User: The target is a Uma2 family endonuclease from an Anaerolineae bacterium.

Target sequence: MTVQQQLITAAQFWSMASLASDKQHELVKGELIEMPPPNRVNSILAAFLVYALRKHIEEAEIEGYVLGADGGYTLSEMDVRVPDVSFIFKSRLPNPADREAIIAPDIAVEVISPSETPRLVHEKTALYLQAGTSLVWNIYPEDKIVEVWTSGDSNTLRMQMLDSTHTLTGGIILPKFSVAIDLIFKQIIP

Starting minibinder: RFVFDFASKTIEFSRDAEFRLPKYKVNGKKVYVLTVVSGDDVYIFRFTFTNGKFVDVDDDDDDER

Structure prediction before any mutation:
């Protein structure tokens, strides 16, 4: 639930976060939005993807951070977003404690709940890409579908839609990373 | 610009466009509706996606590209 009277900056957002709250928030075009806790399905899938990414970067000796659902990014002076999972090269984040620095992850992962509207999902996708994210994965557990968003040629956006017949890859960011989409969705089979 | 490529299973459009991809149930099938707005141009594309394939809603049996 959001109560919006005036827009705030990302700097103001982070100052408010120091006031001890047990609720996760995002800043969306200056509007403070309280986020519901993720459901258990989303948590299971996010944890698996953290594991898959961590395993890969350790085996490949890649210097990067893999973040879980509590790691926020300041994407602009008026936007702070928290992906369910993210990856960022260490060279791009020399001071990980500086949460006010404007920087986007190299890969952003969202696990989409049934209650999220397409408008909100894709506004977030666009913001990541605009802010410099190279690869966005939107994972839809209900549909067993993954959207993969990247930059295309000559000022375009590109989207691929994948299902359990496909393999999810790390694109140009993690070119040797892959995981069968079937394996991802098997994590939530009773 | 707006490009839909069945062979590469990709959709590509201008970075500055506003876009949404809602889905609806139509006759028991999930139909996706891609809407892309770029300036004065509006593109709407309806499709199903099953078994790794895009299929235009208006065409059940043709091999379209």
């Amino acid at each position: 639930m959001t109560v919006q009277q005036q827009l705030i900056t990302a700097a103001q957002f982070w100052s408010m976060a120091s006031l001890a709250s047990d609720k996760q928030h995002e800043l969306v075009k200056g509007e403070l939005i309280e986020m519901p806790p993720p459901n258990r399905v989303n948590s299971i899938l996010a944890a698996f993807l953290v594991y898959a990414l961590r395993k890969h970067i350790e085996e490949a000796e890649i210097e990067g951070y893999v973040l879980g659902a509590d790691g926020g990014y300041t994407l602009s002076e008026m936007d702070v977003r928290v992906p369910d999972v993210s990856f960022i090269f260490k060279s791009r984040l020399p001071n990980p404690a500086d949460r006010e620095a404007i920087i986007a992850p190299d890969i952003a992962v969202e696990v989409i709940s049934p209650s999220e509207t397409p408008r909100l999902v894709h506004e977030k996708t666009a913001l990541y890409l605009q802010a410099g994210t190279s690869l966005v994965w939107n994972i839809y557990p209900e549909d067993k579908i993954v959207e993969v968003w990247t930059s295309g040629d000559s000022n375009t956006l590109r989207m691929q839609m994948l299902d359990s017949t496909h393999t999810l890859t790390g694109g140009i960011i993690l070119p040797k990373f892959s995981v069968a989409i079937d394996l991802i969705f098997k994590q939530i089979i009773p | 610009r707006f490009v839909f490529d069945f062979a590469s299973k990709t959709i590509e459009f201008s970075r500055d466009a506003e876009f949404r991809l809602p889905k609806y149930k139509v006759n028991g099938k999930k139909v996706y509706v891609l809407t892309v707005v770029s300036g004065d141009d509006v593109y709407i594309f309806r499709f199903t996606f099953t078994n790794g394939k895009f299929v235009d809603v208006d065409d059940d049996d043709d091999d379209e590209r």

All structures and binding effects here are computational predictions, not experimental measurements.

Taking the best design so far as the reference, would you keep the binder's F54→M variant or drop it?

Model: Drop it; predicted binding suffers badly. In the starting design, F54 sits on strand 7 and rests against target M161. Methionine is also hydrophobic, but it replaces a flat, rigid ring with a flexible chain, and the variant has no reliable bound pose. The ring's shape may matter here.

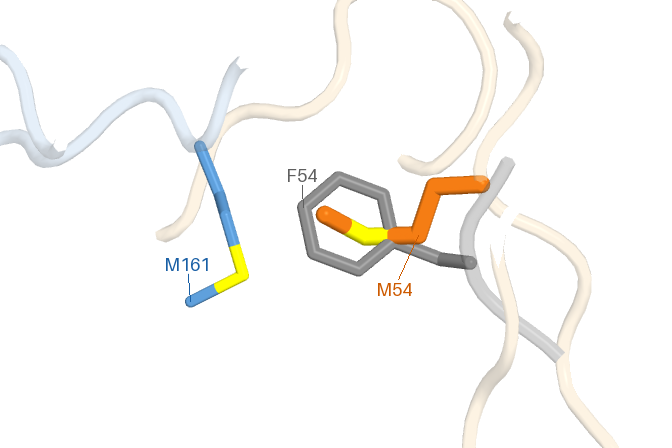
F54→M beside target M161, with the old side chain gray, the new one orange and the target blue. The close-ups each come from a single predicted structure, whose polar contacts are dashed; the text goes by what most predictions agree on, which may be fewer bonds.

User: How does F13→Y stack up against the reference?

Model: Far behind it in predicted binding. F13, on binder strand 2, lies against target W149 and L157 and makes a backbone hydrogen bond with L157. The variant cannot be placed with confidence. Tyrosine adds only a hydroxyl, which may be hard to accommodate among the present neighbors.

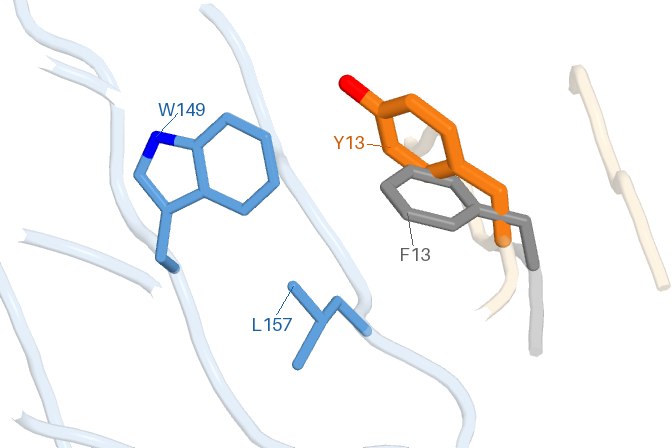
F13→Y with target W149 and L157.

User: Does R15→Y + F49→Y do anything to binding at all?

Model: Yes, it is predicted to weaken it greatly. Binder loop residue R15 hydrogen-bonds to target S151, pairs backbones with N155 and lies along N155, T156 and L157. Binder F49, on strand 6, touches target I145, M161, L162 and D163. The variant's pose is uncertain, and this pair alone cannot tell us which substitution is responsible.

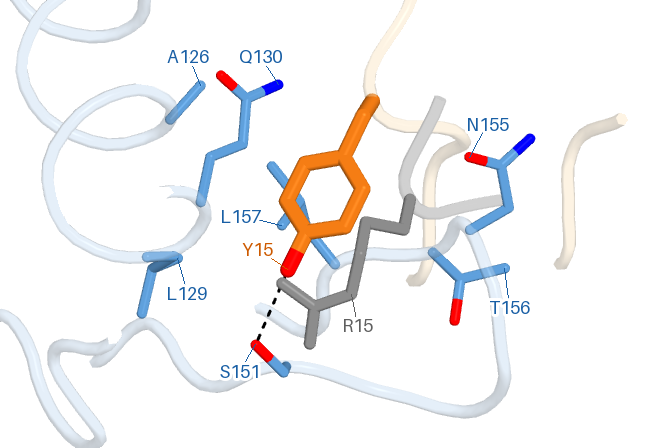
R15→Y near target S151, N155, T156 and L157.

User: Does F13→L + L21→Y make the binder stick better?

Model: No, computed binding is worse. Leucine removes the ring that meets target W149 and L157, while tyrosine enlarges a binder loop residue that touches target H122. Either could disturb the fit, but there is no dependable pose to show how.

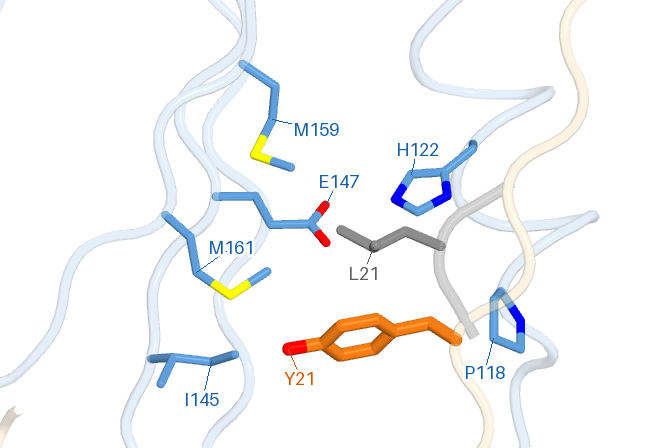
L21→Y near target P118, H122, E147 and M159.

User: Is T10→I + R15→I better, worse or the same as the reference?

Model: Worse, by prediction. T10, on binder strand 2, leans on target R158, and binder R15 hydrogen-bonds to target S151. Both substitutions put a purely hydrophobic side chain beside polar partners. The new contacts are unresolved, and neither change can be singled out.

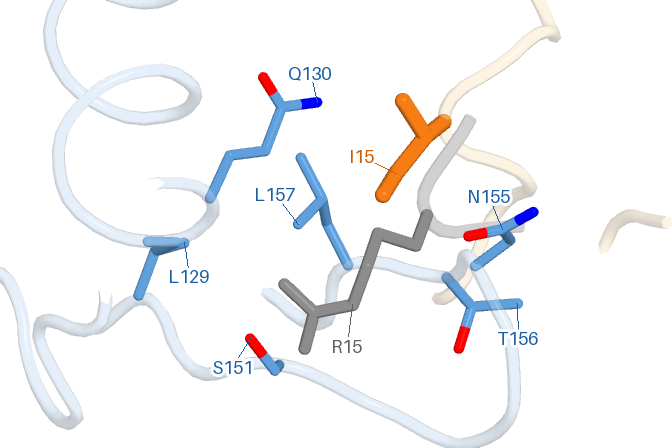
R15→I with target S151, N155, T156 and L157.

User: Would you keep L34→M or drop it?

Model: Drop it; binding is expected to suffer. L34, on binder strand 5, has no consistent contact with the target, and the variant has no trustworthy pose, so contacts do not explain the loss. An effect on the binder's own fold is possible.

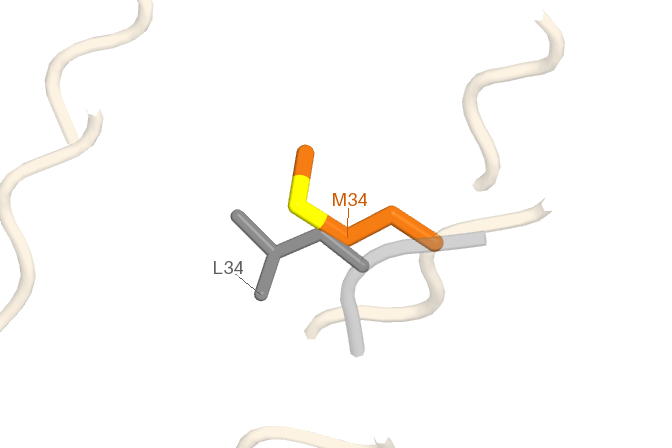
L34→M, with no target residue close enough to draw.

User: How does T10→I alone compare with the reference?

Model: Far behind it in modelled binding. T10 touches target R158, whereas the isoleucine variant has no clear placement. Both side chains are beta-branched and suit a strand, so the likelier problem is the lost hydroxyl or the added bulk.

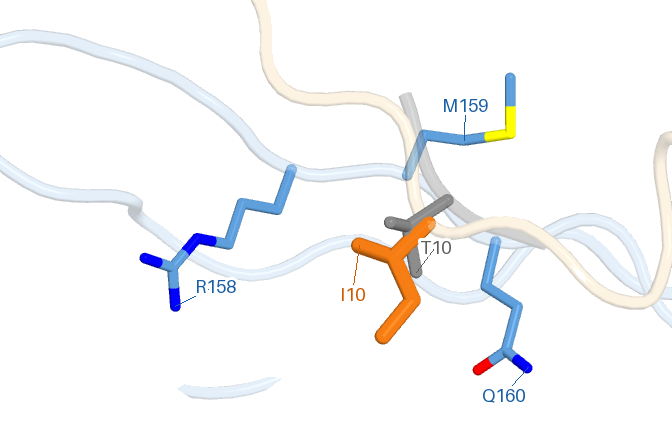
T10→I beside target R158, M159 and Q160.

User: Does F19→L do anything to binding?

Model: Not really; it is predicted to be about neutral. F19, on binder strand 3, reaches target H122, W149 and L157. The smaller leucine keeps only H122, and binder K30 also stops packing against target D143. Those contacts seem dispensable in this setting. The starting design remains the reference.

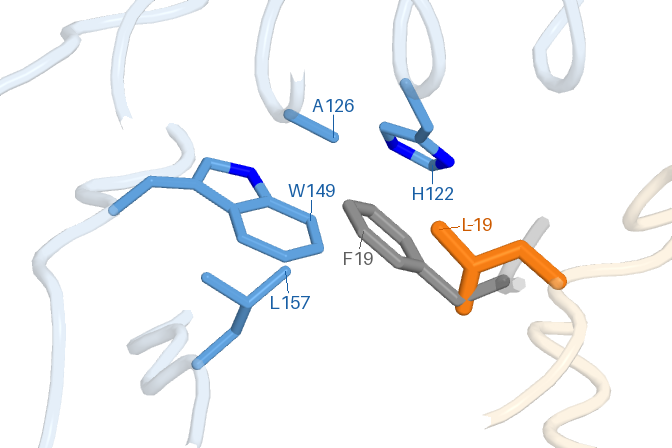
F19→L with target H122, A126, W149 and L157.

User: Does F13→L + R15→Y give a tighter hold on the target?

Model: No, predicted binding gets worse. The pair removes the ring against target W149 and L157 along with the arginine near target S151, and no convincing pose emerges. Each substitution has appeared in another losing pair, but neither has been isolated.

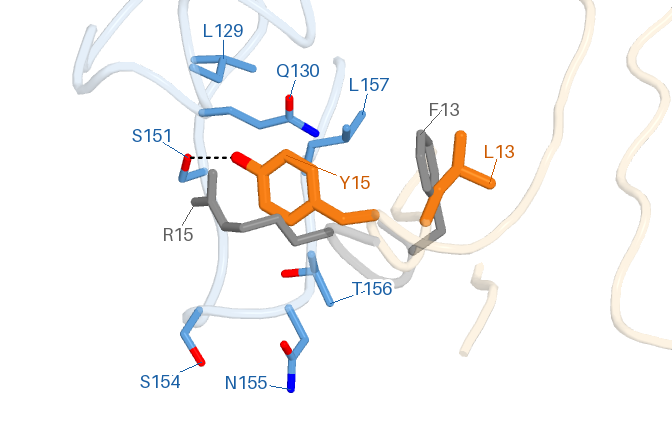
F13→L + R15→Y near target S151, N155, T156 and L157.

User: Is I11→V + R15→P better, worse or the same?

Model: Much worse, according to the prediction. I11, on binder strand 2, touches target M159 and pairs with its backbone; valine is one carbon smaller. Proline has no backbone NH and restricts the loop, which could upset the pairing of binder position 15 with target N155. With two changes and an uncertain pose, the cause stays open.

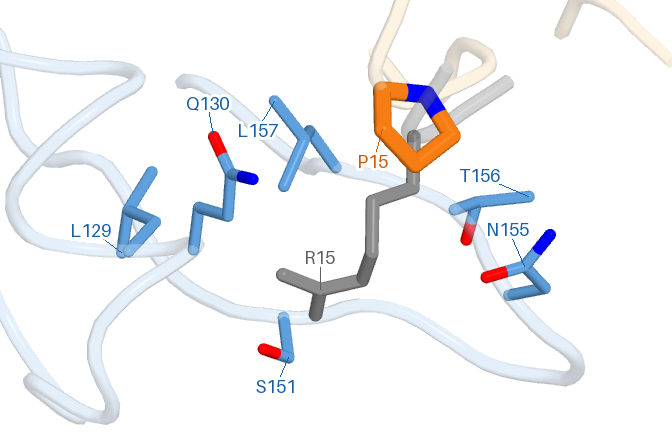
R15→P laid onto the reference pose, near target S151, N155, T156 and L157.

User: Would you keep F49→Y on its own?

Model: Drop it; computed binding falls sharply. Binder F49 sits against a largely hydrophobic patch formed by target I145, M161 and L162, alongside D163. The variant cannot be positioned reliably, but burying a hydroxyl without a good partner could be costly. This substitution could account for the loss with R15→Y + F49→Y, though that does not clear R15→Y.

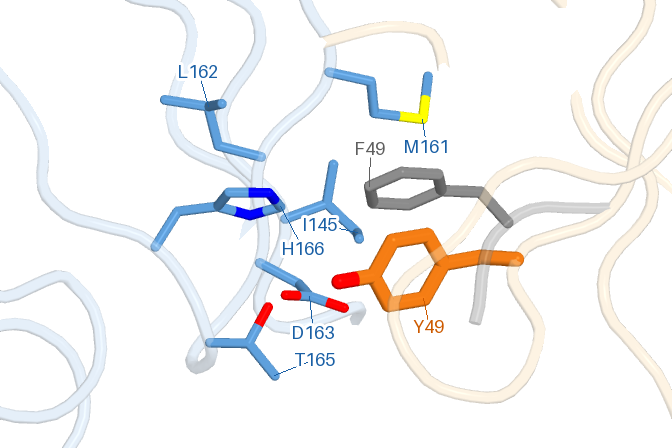
F49→Y laid onto the reference pose, with target I145, M161, L162 and D163.

User: How does F13→Y + F19→L stack up against the reference?

Model: Far ahead of it in predicted binding, so it becomes the new reference. Binder Y13 keeps the contacts of F13 with target W149 and L157, including the backbone hydrogen bond. Binder L19 touches target H122 and W149 but gives up L157, and binder R15 no longer rests on target T156.

Alone, F13→Y is strongly unfavorable and F19→L is neutral, so the gain depends on the combination. Both positions face target W149, and the smaller leucine may make room for the tyrosine's hydroxyl. That is an inference, since the contacts alone do not explain so large a gain.

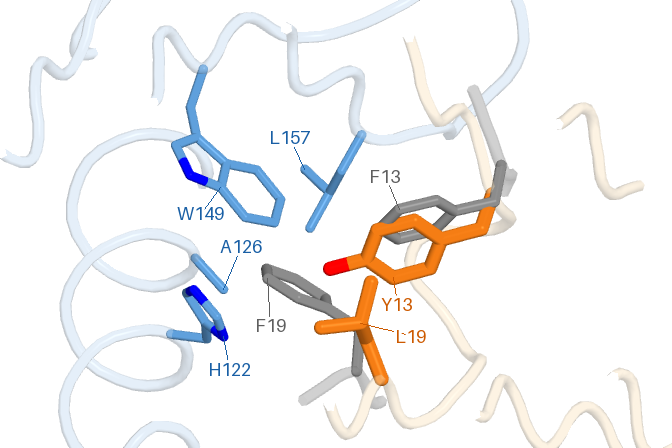
F13→Y + F19→L with target H122, A126, W149 and L157.

User: Does T10→I do anything to binding on this new reference?

Model: Yes, it weakens predicted binding severely. Binder T10 still lies against target R158, and isoleucine again leaves the pose unresolved. The same result in two backgrounds suggests that this site prefers the smaller, polar threonine.

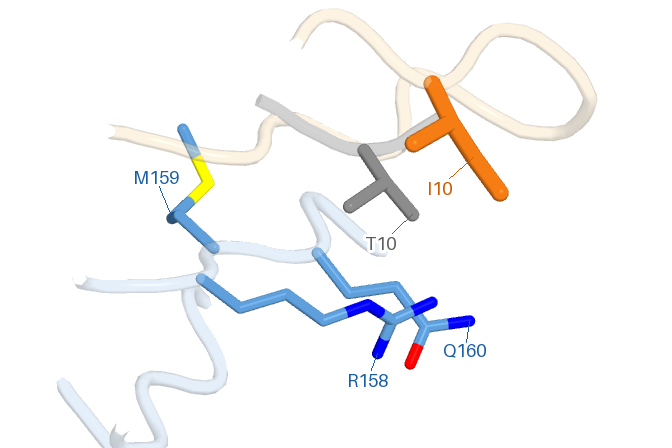
T10→I with target R158, M159 and Q160.

User: Does S8→E + G52→L make the binder stick better?

Model: No, it is expected to bind far worse. Both are binder loop residues with backbone hydrogen bonds, S8 to target Q160 and G52 to target D163. Glutamate adds length and charge, while leucine may resist a backbone shape that glycine allows. No reliable pose is available, and either could be at fault.

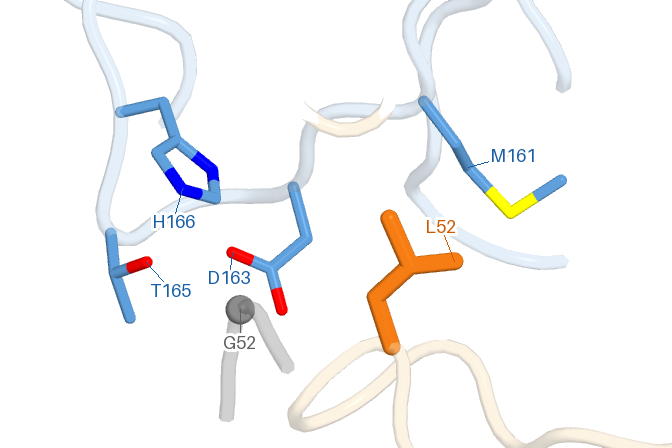
G52→L laid onto the reference pose, near target M161, D163, T165 and H166.

User: Is K9→H better, worse or the same as the reference?

Model: Better in predicted binding, and it is carried forward. K9, on binder strand 2, pairs backbones with target M161 and touches target H166. Histidine preserves both interactions and adds hydrogen bonds to H166 and to the M161 backbone. Its compact ring can donate or accept hydrogen bonds, which plausibly suits this spot better than a long, flexible lysine.

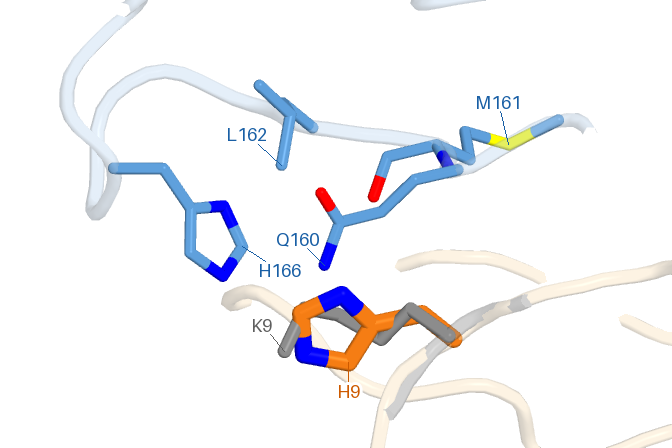
K9→H with target Q160, M161, L162 and H166.

User: Would you keep R15→I + K23→M or drop it?

Model: Either way; predicted binding hardly shifts, so the reference stays. Binder I15 retains the backbone bond to target N155 and the packing against N155 and L157, but loses arginine's other hydrogen bonds to S151 and N155. On binder strand 4, K23 forms a salt bridge with target D143, which methionine only grazes.

Elsewhere, binder K30 loses its packing against target D143, binder I11 gains contact with target M159, and binder R20 settles against target R119 despite their like charges. These gains and losses may offset each other.

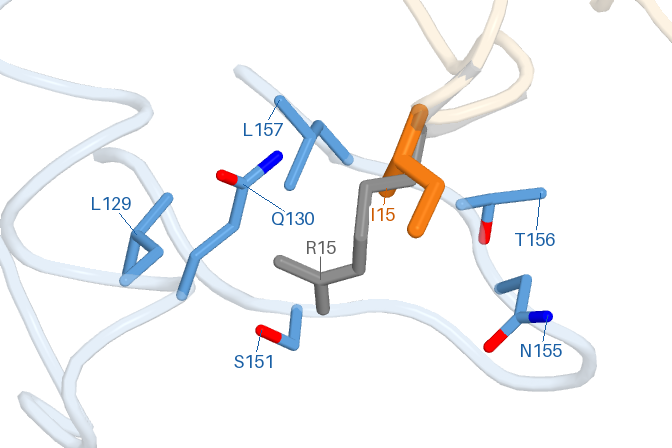
R15→I beside target S151, N155, T156 and L157.

User: Which design is best overall, and what does this target want from a binder?

Model: The best carries K9→H + F13→Y + F19→L and is predicted to bind far better than the start, with a confidently modelled interface.

Final sequence: RFVFDFASHTIEYSRDAELRLPKYKVNGKKVYVLTVVSGDDVYIFRFTFTNGKFVDVDDDDDDER

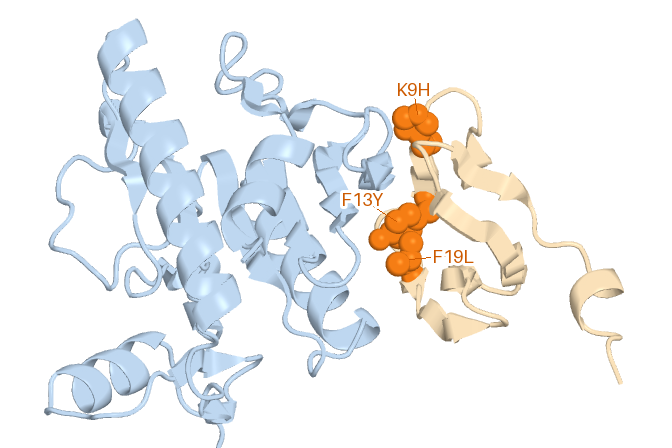
The whole final complex, with the target pale blue, the binder pale orange and the side chains that differ from the start as orange spheres.

The predictions favor a binder that pairs backbones with the target's strand and adjoining loop: binder positions 9, 11, 13 and 15 meet target M161, M159, L157 and N155, respectively. Along that stretch, they favor histidine at 9 for hydrogen bonding to target H166 and M161, and small, polar threonine at 10 beside target R158, which also forms a salt bridge with binder E12.

Hydrophobic packing supports this pairing. Around target W149, the preferred combination is tyrosine at binder position 13 with the smaller leucine at 19. Around target M161, the best design keeps the aromatic binder residues Y32, F47, F49 and F54. Binder K23 and K30 supply positive charge to target D143, although K23 and R15 can be replaced together by methionine and isoleucine with little predicted effect.

In the binder, the predictions argue against isoleucine at 10, tyrosine at 49, methionine at 34 or 54, and tyrosine at 13 while 19 remains phenylalanine. The other unfavorable substitutions, including those at loop residues S8 and G52, appear only in pairs, so their individual costs are unknown.